Mutations at the interface between a nanobody and a phage tail protein

The target is a phage tail protein from Bacillales, possibly a single domain of it: MKETFLVKHAVGGRAFIDTGKHPVPYTWEQQGEQWLFSVQMDQPEQIAELLKWKDELNVFVFQEFENEPTRKLWFYVSGDGVQFTEDKGELTIVATSNITYIPDQFSAQ

The starting binder is a nanobody (VHH) of 124 residues: QVQLQESGGGLVQAGDSLRLSCAASGRTDSIDAMGWFRQAPGKEREFVAGIFWNNGWTHYADFVKGRFTISRDNVKNTVYLQMNSLKPEDTAVYYCAAKTQVGSINFAENYDYWGQGTQVTVSS

The predicted pose of the binder on its target:
Amino acid sequence: MKETFLVKHAVGGRAFIDTGKHPVPYTWEQQGEQWLFSVQMDQPEQIAELLKWKDELNVFVFQEFENEPTRKLWFYVSGDGVQFTEDKGELTIVATSNITYIPDQFSAQ
Amino acid sequence: QVQLQESGGGLVQAGDSLRLSCAASGRTDSIDAMGWFRQAPGKEREFVAGIFWNNGWTHYADFVKGRFTISRDNVKNTVYLQMNSLKPEDTAVYYCAAKTQVGSINFAENYDYWGQGTQVTVSS
């Protein structure tokens, strides 16, 4: 599986994080009814810009499989779930729900 | 390309400690991260701990946080899993894995290379 993690501005589509273009270390997992993302970031201007727009973010995970359609996950986040911890260089994002989309399954219609 | 060899498994009692090692050889310059996974009989393989190679950033599954510590020796191309306060539910085959592409550290599907596994058995 090949995985891409994206954090984009919802209005203009500007990417604050795009691991397909600029790799950064990250993890994500389901914790109870929530999803927790943790990302290592060290660029102050990028971090400040992301936090400025934290109420207007789209969070995506794309998963490409060798013999299956690409899976696209859209995560619903609020600005309250977005935190940056300076002494750890760590961005955390809490999502409360997601939509999974498999384009080939729908586009064939 | 990358070969992985685990060692250090065995039979221990609940509350004991054990240290696993995984030596990487071959094209180790391509490693993005290394991780430990485990599989108990009749269960799916599950993430235990991972370490990103370049900056040493670590991540742990919730069930092992505080008891296990992953570390690395970049000179020896070796990762370690220090397992403390072992419980019978920690009984499994433990697999070392390496990933060479960008992706989340905690998903087995992101890992290209796998060791053969080492058995850890924790008796009550």

The site centres on target residues P23 to E29, where a nonpolar loop (P23, V24, P25) runs into a strand (Y26, T27, W28, E29). It extends to the target's N-terminal M1 to E3 and to its strand residues S38 to Q40 and E90. Numbering is sequential along each chain and follows no antibody scheme.

At the start, the binder's CDR2 lays F52 against target P25 and H59 against T27. Its W57 spreads over target P25, Y26, S38, V39, Q40 and E90. In CDR3, binder V102 meets target P23, S104 and N106 hydrogen-bond to the backbone of target W28, and binder E109 reaches M1.

None of these binders has been made or assayed, so every structure and every effect on binding is a prediction. Each round mutates the reference, meaning the best design so far, and is judged against it.

Round 1. D32W/N55S is expected to help. In the binder's CDR1, D32 has no lasting contact with the target, whereas W32 rests on target P23 and V24. In CDR2, the shorter S55 preserves the hydrogen bond that N55 makes to target Q40. A broad indole ring suits a proline and valine surface better than a carboxylate does, which offers a plausible explanation, although neither mutation is tried alone. Binder S104 loses its hydrogen bond to the target W28 backbone, but the double mutant still becomes the reference.

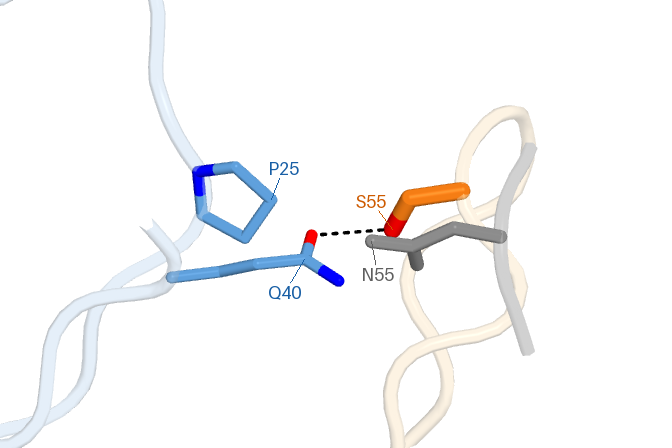
N55S near target P25 and Q40, with the old side chain in gray, the new one in orange and target residues in blue. Each close-up shows one of several predicted models, with close polar atoms joined by dashes; the description keeps to bonds found in a majority of the models.

Round 2. S104R/N106K, in CDR3, is expected to hurt badly. In the reference, binder S104 lies against target Y26 and has backbone hydrogen bonds with E3 and Y26, while binder N106 bonds to the backbone of W28. The mutant cannot be placed reliably on the target. Long, positively charged side chains may fit poorly where short polar ones approach a strand so closely. Both mutations are dropped.

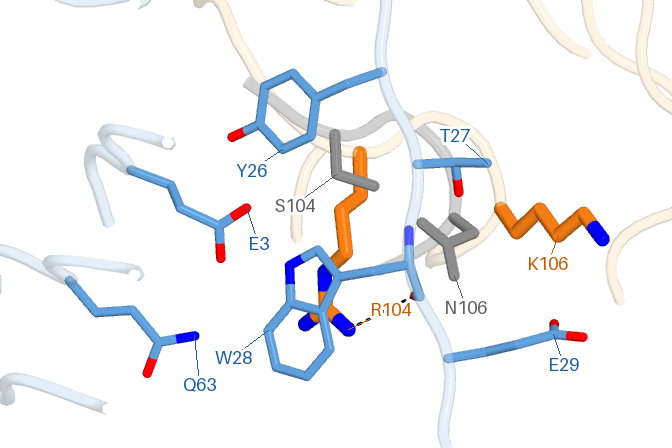
S104R/N106K with target E3, Y26, T27, W28, E29 and Q63.

Round 3. With F52I/V102Y, the change is expected to hurt severely. Binder F52, in CDR2, covers target P25 and Y26, and binder V102, in CDR3, sits on P23. No dependable bound arrangement emerges once they are replaced. The pair removes an aromatic face from one proline and puts a much larger side chain beside another. Either change could be responsible, and the reference stands.

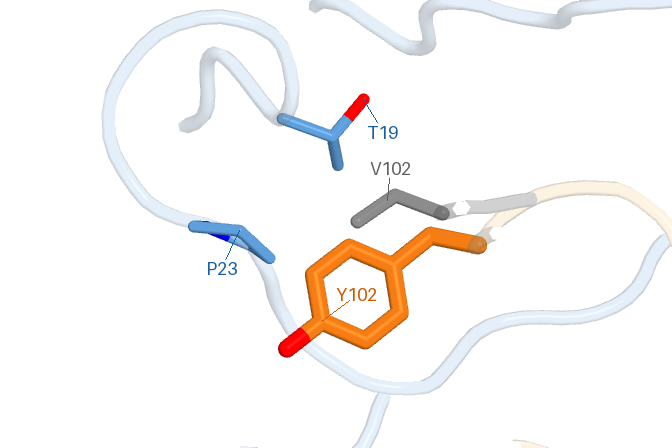
V102Y beside target T19 and P23.

Round 4. The pair F52Y/G103P is expected to hurt greatly. It adds a hydroxyl to the binder ring that covers target P25 and Y26, and replaces a CDR3 glycine that only grazes target E3 and Y26. The mutant's position is too uncertain for its contacts to be read. Proline restricts the backbone and removes an amide hydrogen, so it may distort the loop, but its effect cannot be separated from that of the tyrosine. Neither is kept.

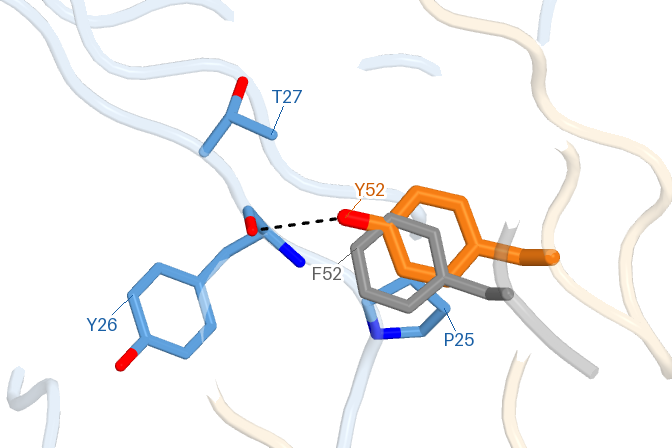
F52Y with target P25, Y26 and T27.

Round 5. S104N is expected to help, and it enters the reference. Binder N104 retains the backbone hydrogen bonds with target E3 and Y26, and its packing moves from Y26 to T27 and W28. It also recovers the hydrogen bond to the W28 backbone that disappears in round 1. Asparagine reaches a little farther than serine while remaining compact and neutral, and its amide probably matches the backbone groups available on this strand.

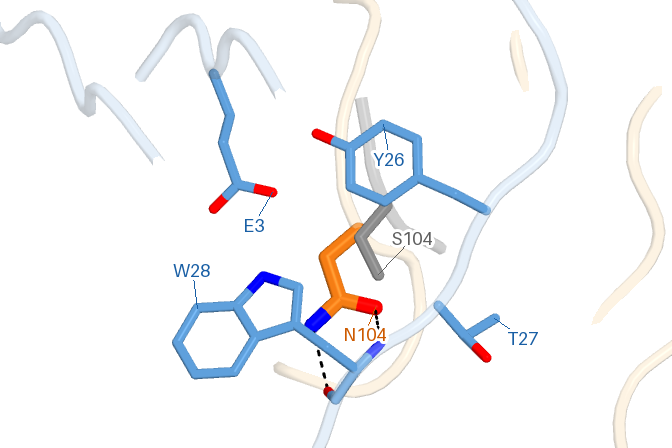
S104N among target E3, Y26, T27 and W28.

Round 6. N54D is expected to make little difference. Although this CDR2 position lies between binder residues that touch the target, neither asparagine nor aspartate makes a persistent contact there. The added negative charge apparently finds nothing to attract or repel strongly. The reference keeps N54.

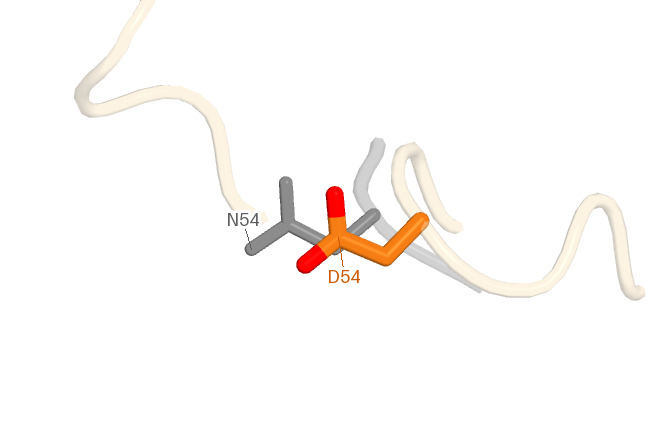
N54D, with no target residue near enough to be drawn.

Round 7. D29F, in the binder's CDR1, leaves predicted binding about where it is. Neither the aspartate nor the phenylalanine engages the target steadily. An aromatic ring presumably offers little without a surface to lie on, and the mutation is not adopted in this round.

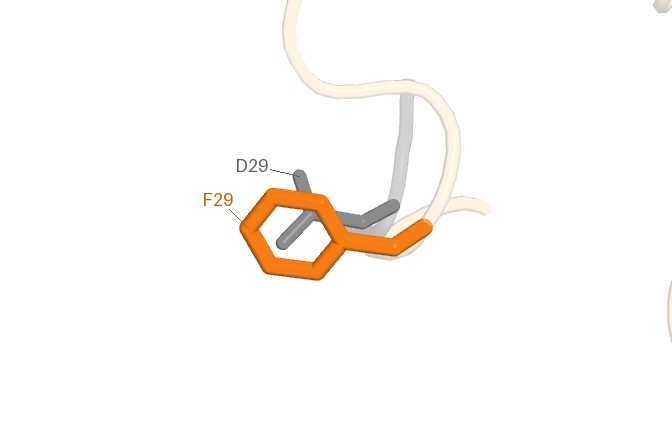
D29F, with no target residue within drawing range.

Round 8. V102F is expected to hurt badly. Binder F102 still contacts target P23, as the valine does, and binder N104 even gains packing against target Y26, so the contacts alone do not explain the result. One inference, consistent with the tyrosine in round 3, is that CDR3 seats better with a compact side chain here than with an aromatic ring. V102 stays.

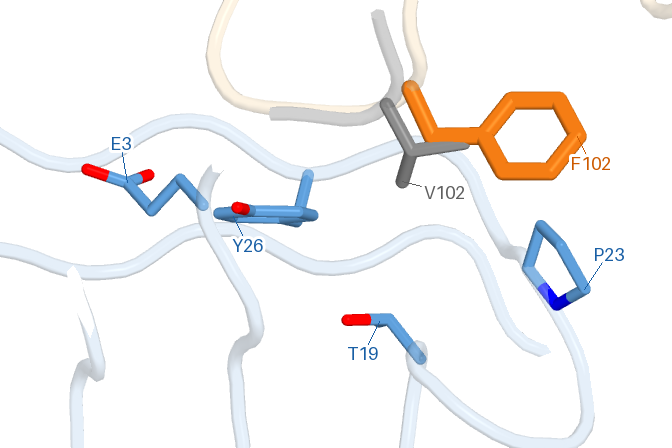
V102F with target E3, T19, P23 and Y26.

Round 9. F107H, in CDR3, is expected to help. Binder F107 leans on target W28, whereas H107 only brushes it. The improvement thus comes with less contact, and no new interaction accounts for it. A smaller, more polar ring may suit this position or the shape of the loop better, but that is conjecture. H107 is carried forward.

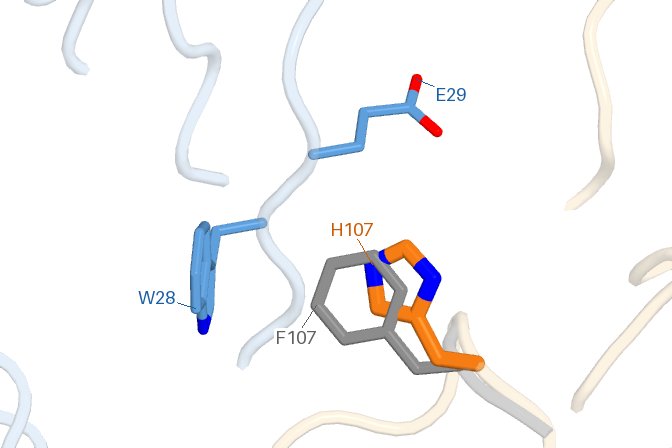
F107H next to target W28 and E29.

Round 10. N104K is expected to hurt severely. The binder's asparagine fits against target T27 and W28, bonds to the W28 backbone, and has backbone hydrogen bonds with E3 and Y26. With lysine, no trustworthy complex is obtained. Lysine is longer and charged, and its side chain cannot accept a hydrogen bond, so it probably cannot reproduce that fit. The result also suggests that the arginine of round 2 could be harmful by itself. The reference is unchanged.

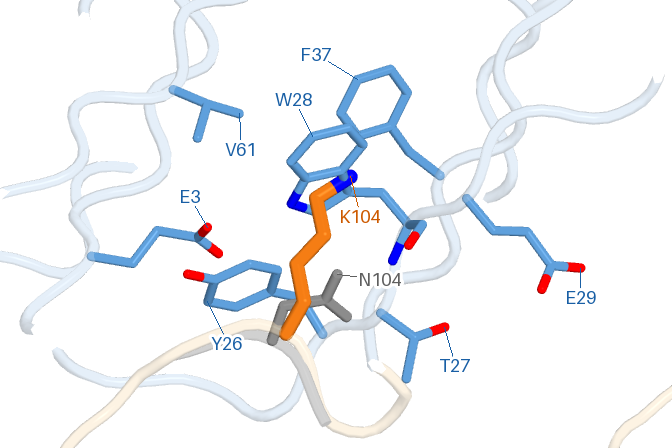
N104K laid onto the earlier design's pose, with target E3, Y26 to E29, F37 and V61.

Round 11. N104Y is expected to hurt a great deal. The mutation removes the binder amide that bonds to the target W28 backbone, and the mutant has no well-defined placement. Because tyrosine is neutral, positive charge cannot be the whole difficulty at this position. Excess size is the simplest explanation covering arginine, lysine and tyrosine. N104 remains.

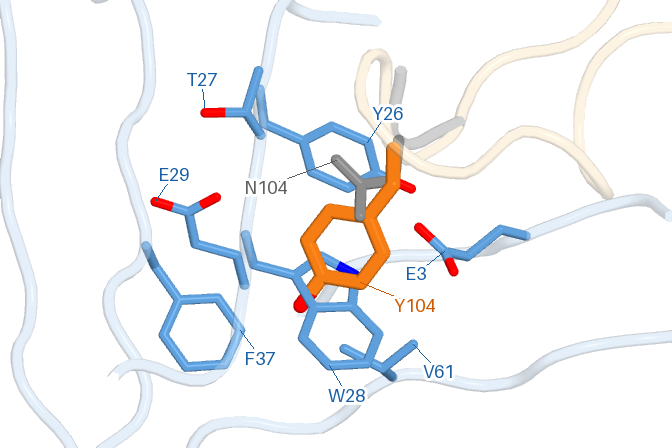
N104Y superimposed on the earlier design's pose, with target E3, Y26 to E29, F37 and V61.

Round 12. Together, D29F/N110Y is expected to help, and both mutations join the reference. Binder F29 again has no stable contact. In CDR3, Y110 packs against target M1, which N110 only skims, and an aromatic ring is a good partner for methionine. Binder Q101 gains a hydrogen bond to the M1 backbone, and binder V102 pairs backbone to backbone with target E3, while N104 gives up its backbone bond with target Y26. Since D29F alone is neutral on an earlier reference, N110Y is the likelier source of the gain, perhaps by settling CDR3 against the target's N-terminus.

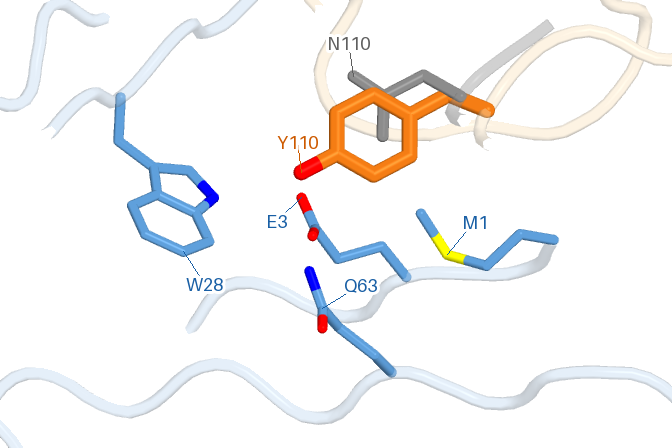
N110Y with target M1, E3, W28 and Q63.

Round 13. G103Q is expected to hurt badly. Where the binder's glycine makes only glancing contact with target E3 and Y26, glutamine packs against K2 and E3 and bonds to the backbones of M1 and E3. Binder V102 also reaches target T19, and binder Y110 bonds to E3. However, the hydrogen bonds that Q101 and V102 acquire in round 12 are both lost. A side chain here seems to shift the loop out of a better alignment, a cost that the new contacts do not repay. G103 is retained.

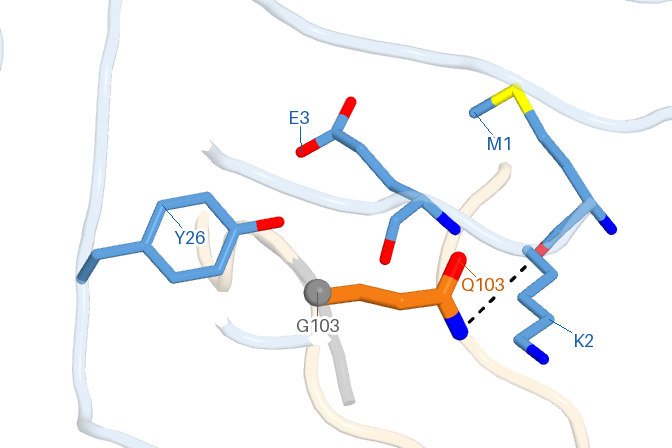
G103Q alongside target M1, K2, E3 and Y26.

Round 14. K99G/N104Y, in CDR3, is expected to hurt greatly and is discarded. Binder G99 loses the lysine's faint contact with target M1. Binder Y104 keeps the backbone bond with target E3 and lies against E3, Y26 and W28, but lacks the asparagine's packing on T27 and its bond to the W28 backbone. Target M1 loses its contacts with binder Q101 and Y110, though its backbone gains a bond from binder D112. In view of round 11, the tyrosine may be enough to explain the outcome, and K99G does not rescue it.

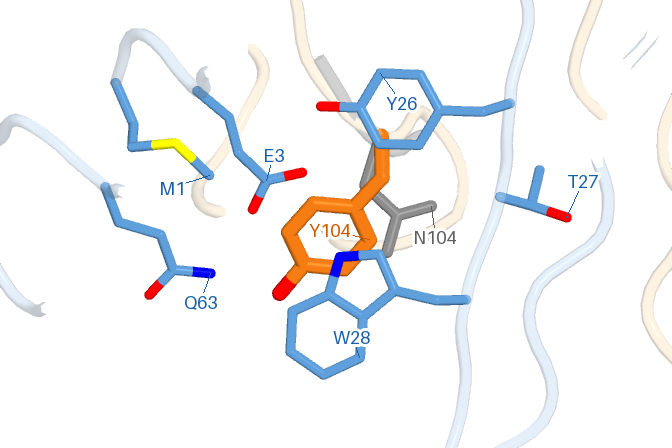
N104Y with target M1, E3, Y26, T27, W28 and Q63.

Round 15. The combination W57F/N104S is expected to hurt severely. It shrinks the CDR2 ring that spans target P25, Y26, S38 to Q40 and E90, and removes the CDR3 amide that bonds to the target W28 backbone. No reliable binding geometry results. Serine at 104 is less favorable than asparagine but is tolerated in earlier references, so suspicion falls on the loss of the indole, although W57F is not tried alone. The reference keeps both residues.

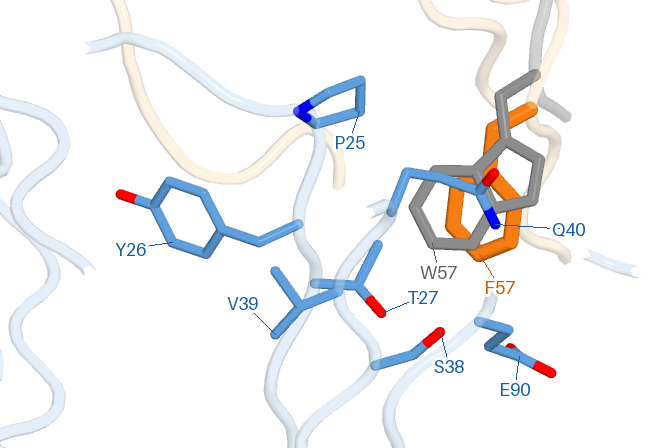
W57F with target P25, Y26, T27, S38, V39, Q40 and E90.

Round 16. V102T/D112E is expected to hurt. Binder T102, similar in shape to valine, preserves both the contact with target P23 and the backbone pairing with E3. Binder E112, also in CDR3, loses the aspartate's marginal contact with target M1, and binder Q101 no longer bonds to the M1 backbone. The cost may come from placing a hydroxyl against proline, from loosening the hold on the N-terminus, or from both. Neither mutation is adopted.

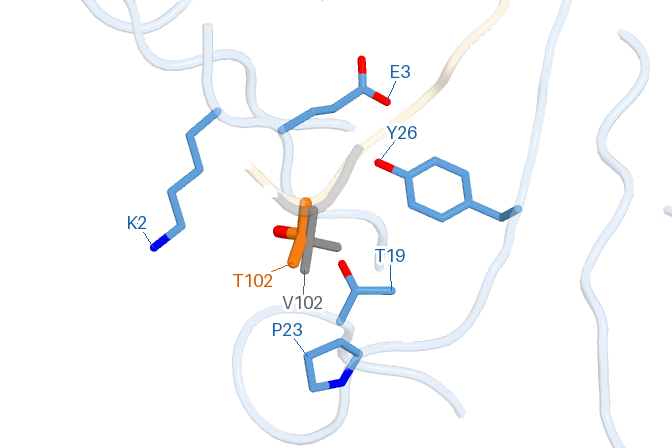
V102T near target K2, E3, T19, P23 and Y26.

The best design is the reference from round 12, which carries D29F/D32W/N55S/S104N/F107H/N110Y. It is predicted to bind far better than the starting nanobody, and its interface is modelled with confidence.

Its sequence is: QVQLQESGGGLVQAGDSLRLSCAASGRTFSIWAMGWFRQAPGKEREFVAGIFWNSGWTHYADFVKGRFTISRDNVKNTVYLQMNSLKPEDTAVYYCAAKTQVGNINHAEYYDYWGQGTQVTVSS

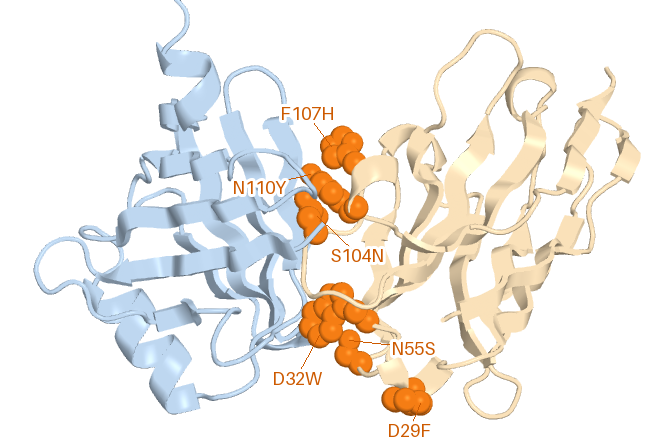
The whole final complex, with the target in pale blue, the binder in pale orange and side chains that differ from the start as orange spheres.

The predictions favor a binder that covers the target's P23 to P25 loop and the adjoining strands with aromatic rings, here W32, F52 and W57. Every pair of mutations that alters F52 or W57 fares much worse, though neither position is changed alone. Polar residues border these rings, with binder S55 bonding to target Q40 and binder H59 to target E29.

In CDR3, the predictions favor a close fit to the target's backbone: a compact, nonpolar valine at 102, glycine at 103, and the short, neutral amide of asparagine at 104. Binder I105 and N106 continue the contact along target T27 and W28, and histidine is preferred to phenylalanine at 107. Target M1 appears best served by an aromatic ring at binder position 110 and a hydrogen bond from Q101.

The changes to avoid are aromatic bulk at binder position 102, replacement of G103, and long or bulky side chains at 104. Single mutations at positions out of contact, such as 29 and 54, are expected to do little, and added contacts appear to be a poor trade when they displace the hydrogen bonds between CDR3 and the target's backbone.